# A minibinder on the methionine patch of a sterol-binding protein

A lone phenylalanine sits among methionines at this site on the target, a bacterial sterol-binding protein. Beside that oily patch, a strand and a loop offer exposed backbone and acidic side chains.

Target sequence: MVGQGAAETAGARPLRDLTKERLMGTPKSVFAKIDERLKADPAKTKEIDGVFKFEVTGANAGIWIVDCKNVAVTEGDGEAEVTITVGDDDLVAIDAEELDAMQAFMLGKVQVEGDMGLAMKLQQIL

Starting minibinder: SEEKREELERLLENMEKTLRQFDRSIEEARNEGDEEELEALQEFYERYLERYEEVKEEIREEEER

In silico complex, binder last:
Amino acid sequence: MVGQGAAETAGARPLRDLTKERLMGTPKSVFAKIDERLKADPAKTKEIDGVFKFEVTGANAGIWIVDCKNVAVTEGDGEAEVTITVGDDDLVAIDAEELDAMQAFMLGKVQVEGDMGLAMKLQQIL
Amino acid sequence: SEEKREELERLLENMEKTLRQFDRSIEEARNEGDEEELEALQEFYERYLERYEEVKEEIREEEER
């Protein structure tokens, strides 16, 4: 379920390819990628020294904890120093590089509450 | 339109809350002597403030329509 379909052909796409894109474009897939990124360089991740809660809204709503202190991403509510609120479609668009994360923040599509100094380090994991 | 104006006003209210959070974090960074964090916070604060002023102008333009 995690990954991105890279094989593209010009013109119309088969119906099955559209189905793969829908499954890959989910909050769960986004947080799986984030978890991978955190674990690729654990020492760098721990330098962020923070715990982030993502409150995702929409049809695929959920809560994810991105724990840079313990290098773990878990699904479910928990304690965090920063809370990020974002719609599922916007989150997926940011992951797909179709929407710039800073622009989304400036447009109000991403709402941030808590330690703003810590929040700014999100760029290192998104 | 009234719908767009109301959306911008909600955004403005959230931006004001965010600006207050920036203020607190900047003060904390200054008190802790974290110069790297302080500089980054101030840079983002200035960019965010520019956007805030733009939203205020957009609201004025919508009120004139």
């Amino acid at each position: 379920m995690v990954g991105q379909g890279a094989a593209e052909t010009a013109g119309a796409r088969p119906l099955r390819d559209l189905t793969k894109e829908r499954l890959m474009g989910t909050p769960k897939s986004v947080f799986a990628k984030i978890d991978e990124r955190l674990k690729a360089d654990p020492a760098k991740t721990k330098e962020i020294d923070g715990v982030f809660k993502f409150e995702v809204t929409g049809a695929n709503a959920g809560i994810w904890i991105v724990d840079c202190k313990n290098v773990a991403v878990t699904e479910g509510d928990g304690e965090a120093e920063v809370t990020i609120t974002v719609g599922d479609d916007d989150l997926v668009a940011i992951d797909a590089e179709e929407l710039d994360a800073m622009q989304a923040f400036m447009l109000g599509k991403v709402q941030v509450e808590g330690d703003m100094g810590l929040a700014m380090k999100l760029q290192q994991i998104l | 339109s009234e719908e767009k104006r109301e959306e911008l006003e909600r955004l403005l209210e959230n931006m004001e809350k965010t600006l207050r959070q920036f203020d607190r974090s900047i003060e904390e960074a200054r008190n802790e002597g974290d110069e790297e964090e302080l500089e980054a916070l101030q840079e983002f604060y200035e960019r965010y403030l520019e956007r805030y002023e733009e939203v205020k102008e957009e609201i004025r333009e919508e009120e004139e329509r």

Every structure and binding outcome here is computed, not measured.

The 65-residue binder meets the site with two helices. On helix 1, T18 and F22 rest against target F105 and M116 respectively, while Q21 and S25 hydrogen-bond to the target backbone. On helix 2, L41, F44, Y48 and R51 cover target M102, F105, M106, M116 and M120. Each mutant is compared with the reference, the best design up to that point.

## 1. L11R/N14V/Q21Y

L11R/N14V/Q21Y scores below the starting design, which remains the reference. Binder V14 and F22 gain packing, but Y21 lacks the glutamine's hydrogen bonds to the backbone of target V112 and G114. Binder R11 also brings positive charge near target K109. These polar costs may outweigh the added packing.

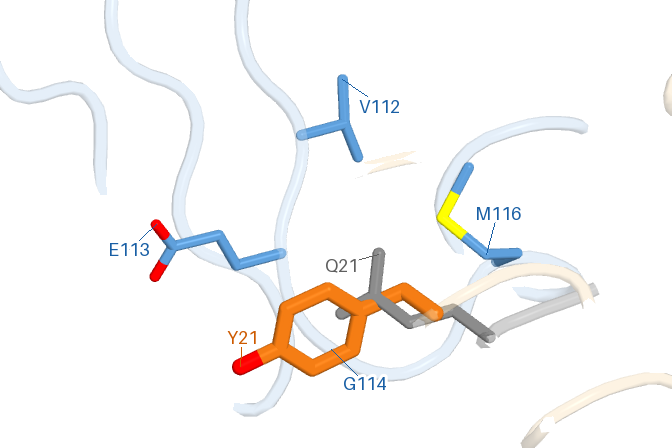
Q21Y beside target V112, E113, G114 and M116, with the old side chain gray, the new one orange and target residues blue. In every panel, a dashed line is a polar contact in that particular model; the discussion ignores those that don't recur across predictions.

## 2. L11D/N14D/R47N

Predicted affinity is far lower for L11D/N14D/R47N, and the mutant has no reliable placement. The original residues only graze the target, with binder R47 near target M102 and M106. Aspartate and asparagine suit helices poorly, so the cost may lie in the binder's fold.

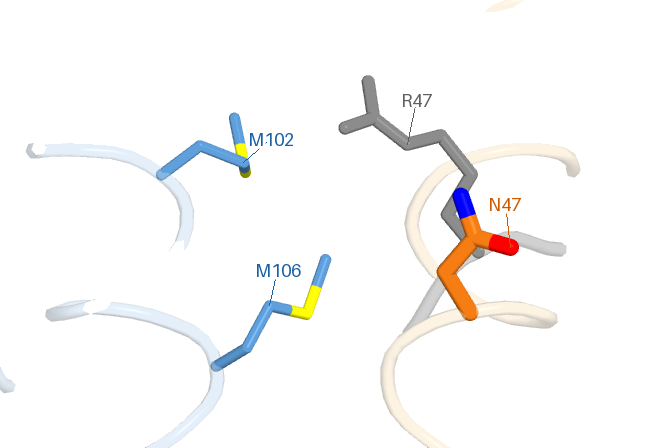
R47N near target M102 and M106.

## 3. L11I/A40G/L41Q

L11I/A40G/L41Q is expected to be a much weaker binder, and its pose is uncertain. In the reference, binder L41 lies against target M116 and M120. A polar glutamine probably suits those methionines poorly, and the neighbouring glycine may loosen helix 2.

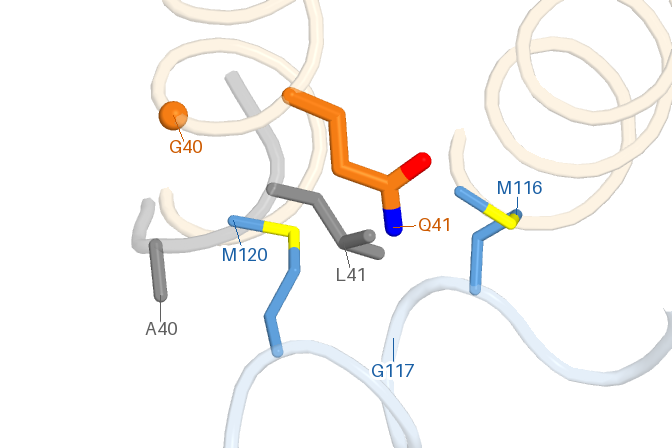
L41Q and A40G with target M116, G117 and M120.

## 4. L41N/Y48M/R51K

L41N/Y48M/R51K scores far below the reference, with no dependable binding mode. The swaps replace much of helix 2's contact surface: the leucine on target M116 and M120, the ring on F105 and M106, and the arginine bonded to M106's backbone. Their costs cannot be separated.

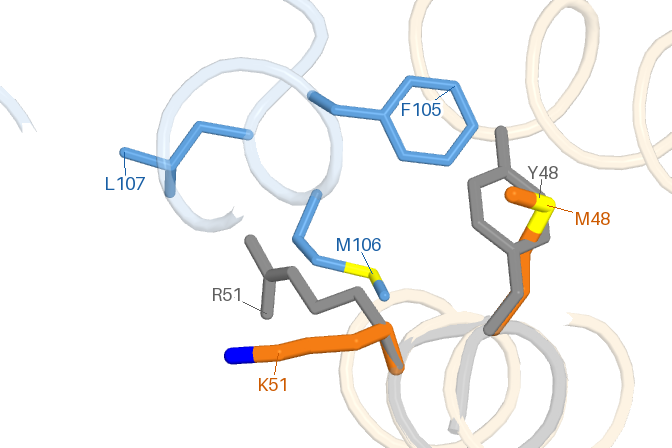
Y48M and R51K, overlaid on the reference pose, by target F105, M106 and L107.

## 5. F22L/A40L

F22L/A40L is predicted to weaken binding sharply, leaving the pose unresolved. Binder F22 lies on target M116, and leucine may fill that space less well. Alternatively, the bulkier binder L40 may crowd target M120, which alanine only brushes.

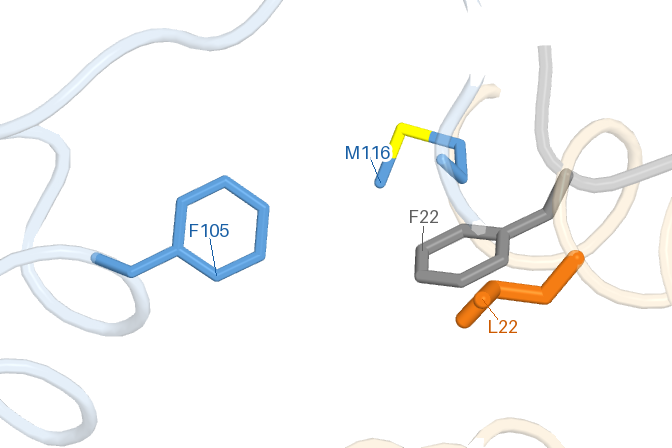
F22L next to target F105 and M116.

## 6. E28R/E64A

E28R/E64A scores above the starting design and becomes the reference. Neither glutamate has a stable target contact, but binder R28 reaches from helix 1 to form a salt bridge with target D115. This pairing is the likelier cause, since binder A64 remains off the interface, though neither swap is tested alone.

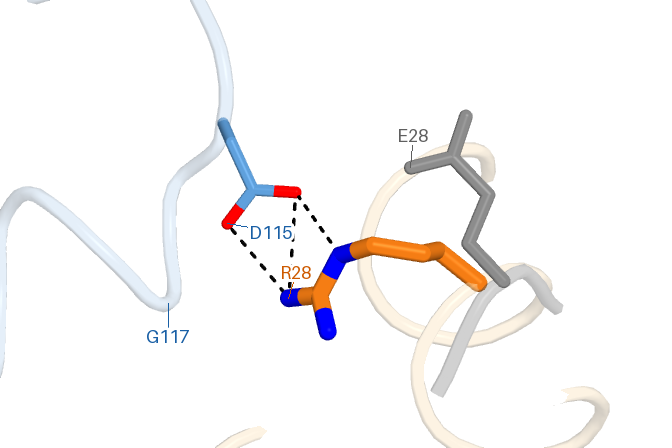
E28R with target D115 and G117.

## 7. Q21A/Y48W

With Q21A/Y48W, predicted affinity is much lower and no convincing pose emerges. Alanine cannot reproduce binder Q21's hydrogen bond to the backbone of target V112. Tryptophan may also be too large for the tyrosine's place against target F105 and M106.

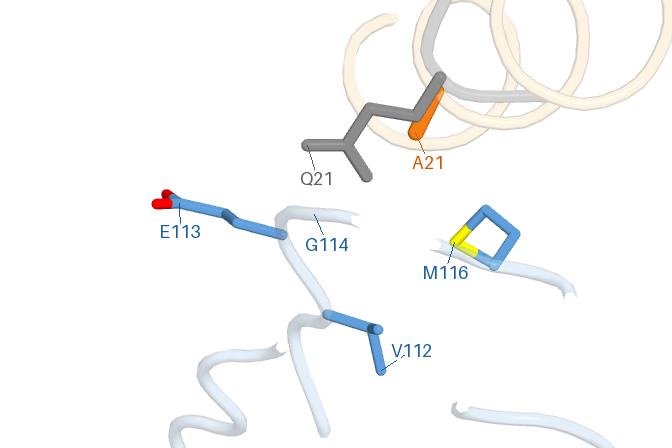
Q21A alongside target V112, E113, G114 and M116.

## 8. L11I/K17S

L11I/K17S scores far below the reference. Binder position 11 loses its faint contact with target L107 and G108, and S17 only skims target Q111. Binder Q21 also loses its bond to the backbone of target V112, suggesting that these peripheral swaps alter how helix 1 sits.

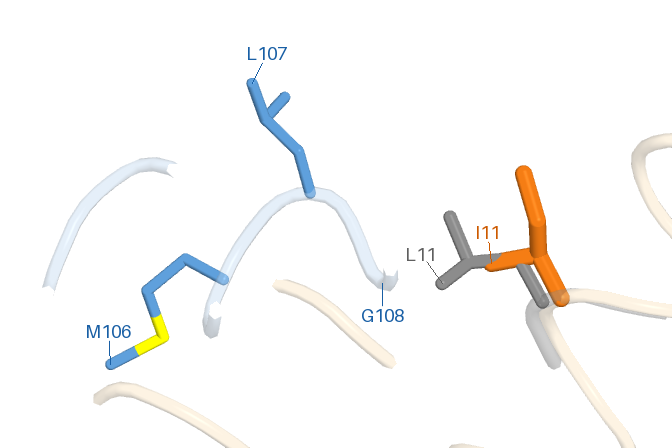
L11I near target M106, L107 and G108.

## 9. A40N/R51K

A40N/R51K is expected to be a weaker binder than the reference. Binder position 40 still brushes target M120, and lysine leans on target M106 as arginine does. The contacts do not explain the decline.

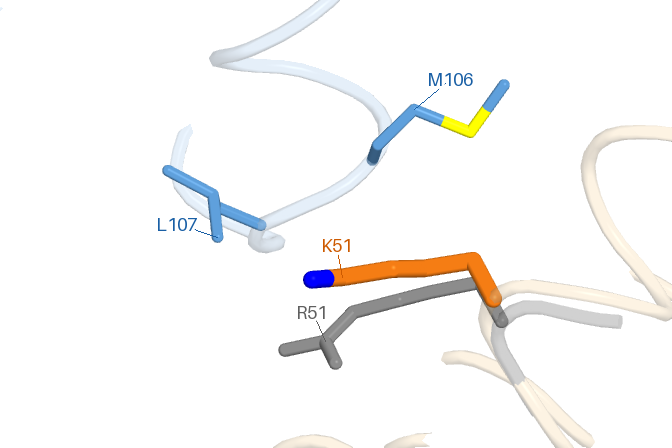
R51K beside target M106 and L107.

## 10. E37Q/Y48E

E37Q/Y48E is predicted to weaken binding greatly, and the mutant cannot be placed reliably. Neutralising binder E37 should ease repulsion from target D115. Any such benefit is probably overwhelmed by trading the aromatic ring on target F105 and M106 for a carboxylate, which is costly to bury.

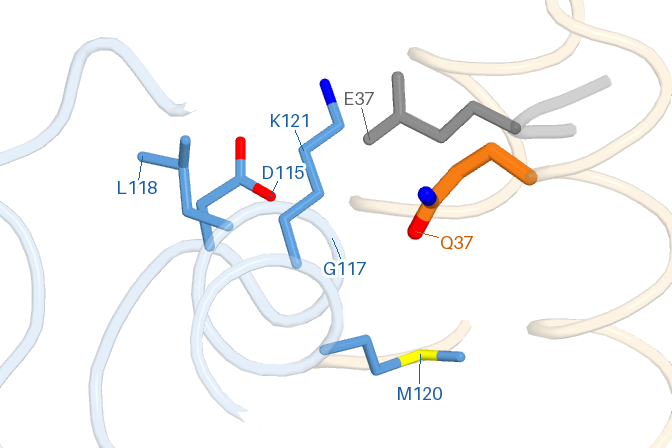
E37Q with target D115, G117, M120 and K121.

## 11. M15I/F22V

Predicted affinity is far lower for M15I/F22V, whose pose is unsettled. In this reference, binder F22 spans target F105 and M116, while binder M15 just reaches target M106. Valine is probably too short to replace the ring, and both new residues are beta-branched, which helices tend to disfavor.

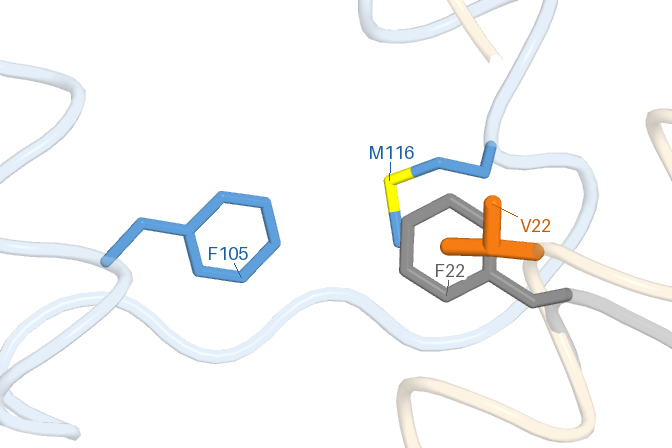
F22V by target F105 and M116.

## 12. M15Y/K17R/Q21S

M15Y/K17R/Q21S is predicted to strengthen binding, and all three swaps carry forward. Binder Y15 turns a marginal contact into a hydrogen bond to the backbone of target M106. R17 forms a salt bridge with target E113, where lysine had no lasting partner. S21 bonds to the target backbone at G114 in place of V112.

Binder N14 and T18 also gain hydrogen bonds with target Q111. The smaller serine may let helix 1 settle against the strand, but credit belongs to the group.

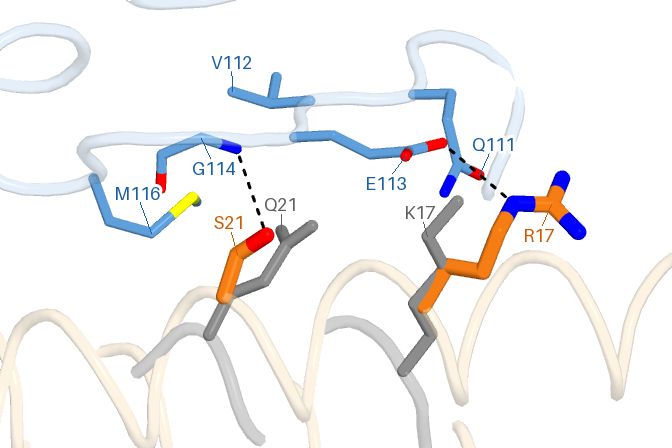
Q21S and K17R along target Q111, V112, E113, G114 and M116.

## 13. L11I/F22R

L11I/F22R scores far below the new reference and yields no trustworthy pose. Arginine puts a charge where binder F22 meets the nonpolar target residues F105 and M116, a likely mismatch. L11I, at the rim, appears in earlier large losses and may contribute too.

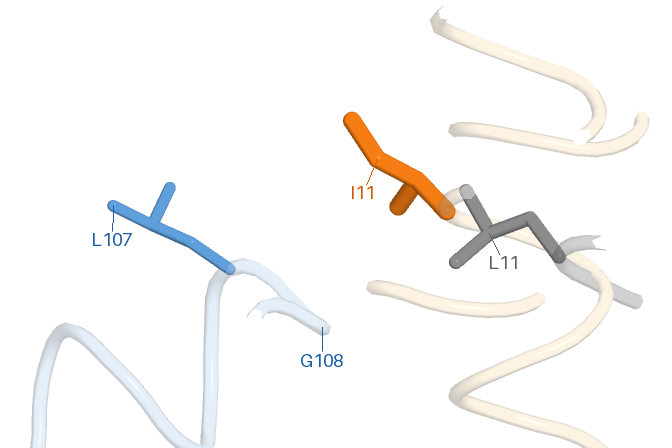
L11I next to target L107 and G108.

## 14. R5L/F44L

Predicted affinity is higher with R5L/F44L, which becomes the reference. Binder F44 contacts target M102 and M120; leucine keeps both and adds F105 and M106. The smaller side chain seems to nest better in the patch. Binder position 5 stays off the interface, although an indirect contribution is possible.

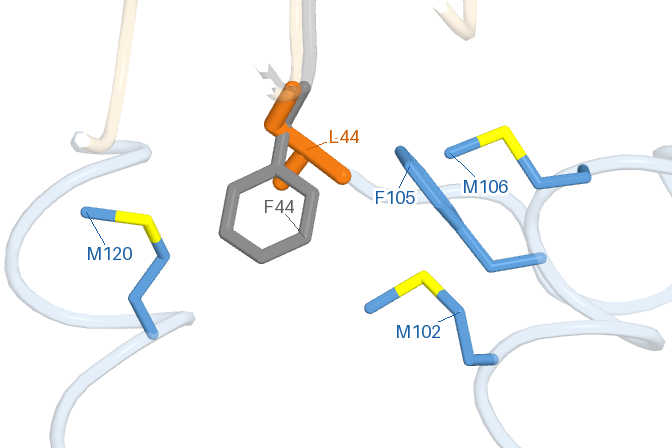
F44L among target M102, F105, M106 and M120.

## 15. Y15L/S21Y/R28Y

Y15L/S21Y/R28Y is expected to be a far weaker binder, with its placement in doubt. The swaps remove the side chains bonded to the backbone of target M106 and G114, along with the charge paired with D115. Tyrosine may also be too bulky for the serine's space.

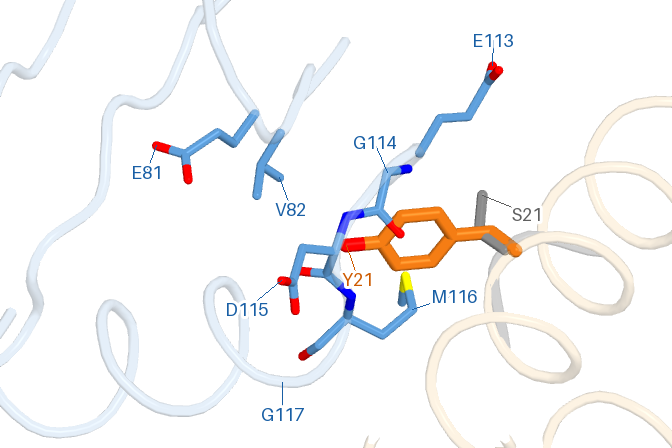
S21Y, overlaid on the reference pose, near target E113, G114, D115 and M116.

## 16. L11G/R17H/L41W

L11G/R17H/L41W scores far below the reference, without a credible pose. Glycine removes the side chain resting on target G108, and histidine is unlikely to sustain the salt bridge to target E113. Tryptophan, though hydrophobic, may overfill the space at target M116 and M120.

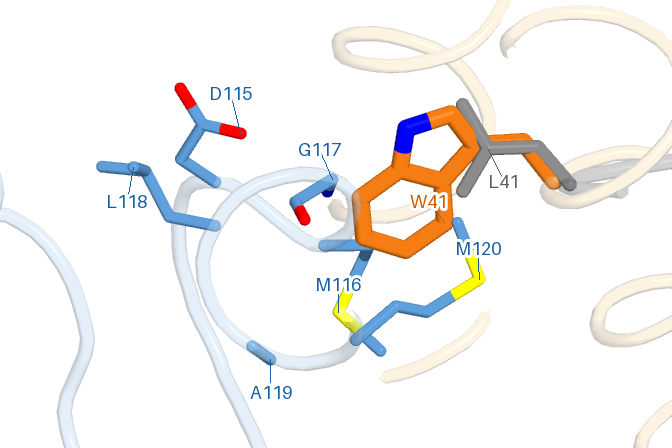
L41W, overlaid on the reference pose, beside target residues D115 through M120.

## 17. E53Y/E63K

E53Y/E63K leaves predicted affinity essentially unchanged, and the reference stands. Neither helix 2 position engages the target consistently before or after the swaps, which fits the neutral result.

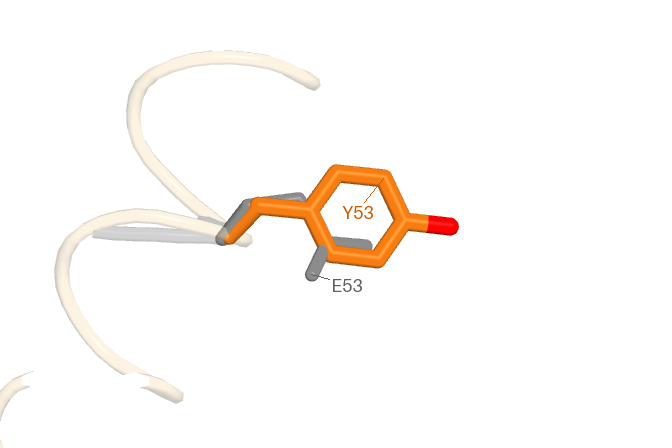
E53Y, with no target residue close enough to be drawn.

## 18. L11F/F22L/A40P

L11F/F22L/A40P is predicted to weaken binding severely. Binder L22 keeps target M116 but loses F105, and binder F11 only grazes target G108. Binder N14 loses its hydrogen bond to target Q111. Proline still touches target M120 but may distort helix 2, whose L44 and R47 both lose target M106.

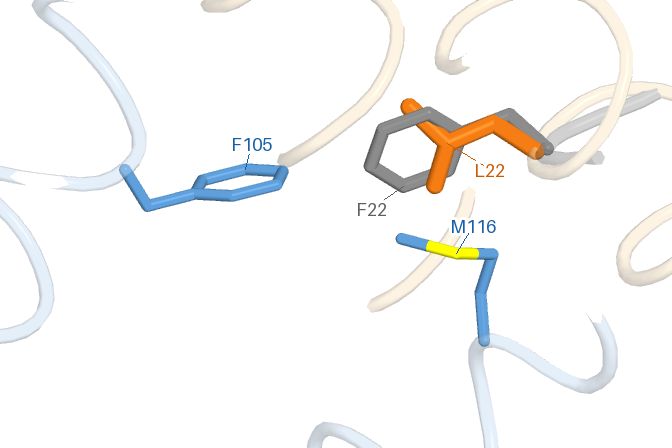
F22L with target F105 and M116.

## 19. E37D/R51L

E37D/R51L scores below the reference and is not kept. Binder D37 trades repulsion near target D115 for a salt bridge with K121. However, binder L51 touches target M106 without arginine's backbone hydrogen bond, and L44 loses target F105 and M106. These losses appear to outweigh the new charge pair.

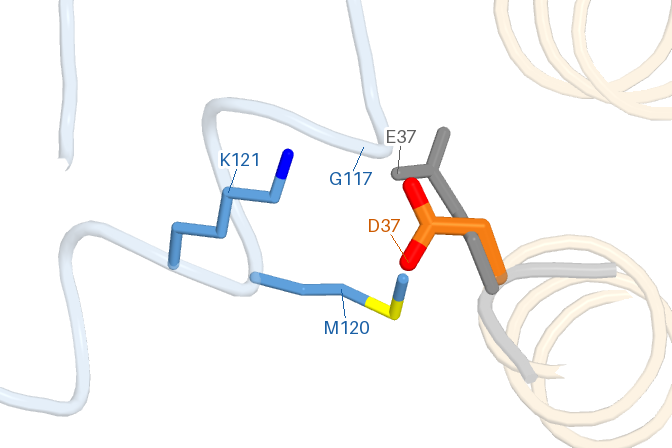
E37D near target G117, M120 and K121.

## The final design

The best design is mutant 14, carrying R5L/M15Y/K17R/Q21S/E28R/F44L/E64A. It scores far above the start, and its interface is predicted with confidence.

Final sequence: SEEKLEELERLLENYERTLRSFDRSIERARNEGDEEELEALQELYERYLERYEEVKEEIREEEAR

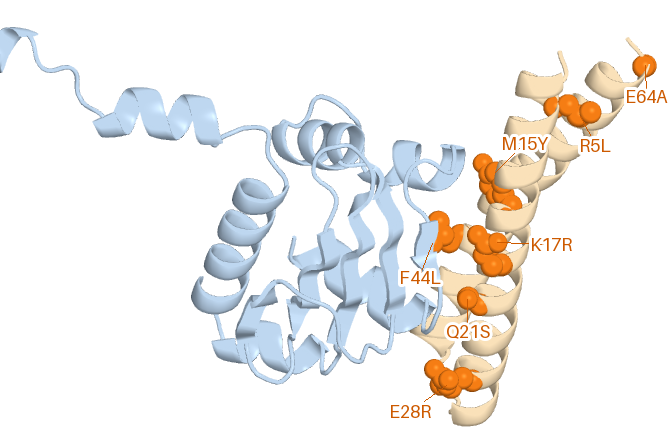
The final complex, with the target pale blue, the binder pale orange and side chains that differ from the start as orange spheres.

## What this target wants

The predictions favor a closely fitted hydrophobic centre over target F105 and its methionines: binder F22, L41, L44 and Y48. Because swaps always come in groups, each position's preference is an inference. Shape appears to matter as much as oiliness, since leucine accompanies a gain at binder position 44 but large losses at 22.

Around that centre, the predictions favor hydrogen-bond donors to the target backbone, supplied by binder Y15, T18, S21, S25 and R51. They also favor arginines at binder positions 17 and 28, opposite target E113 and D115.

The changes to avoid, on this computed evidence, are replacing binder F22 or Y48, putting polar or oversized residues at 41, using tyrosine or alanine at 21, and introducing glycine or proline into the contact helices. Binder L11 and A40 are also worth keeping: although they sit at the rim, every mutant that replaces either scores below its reference.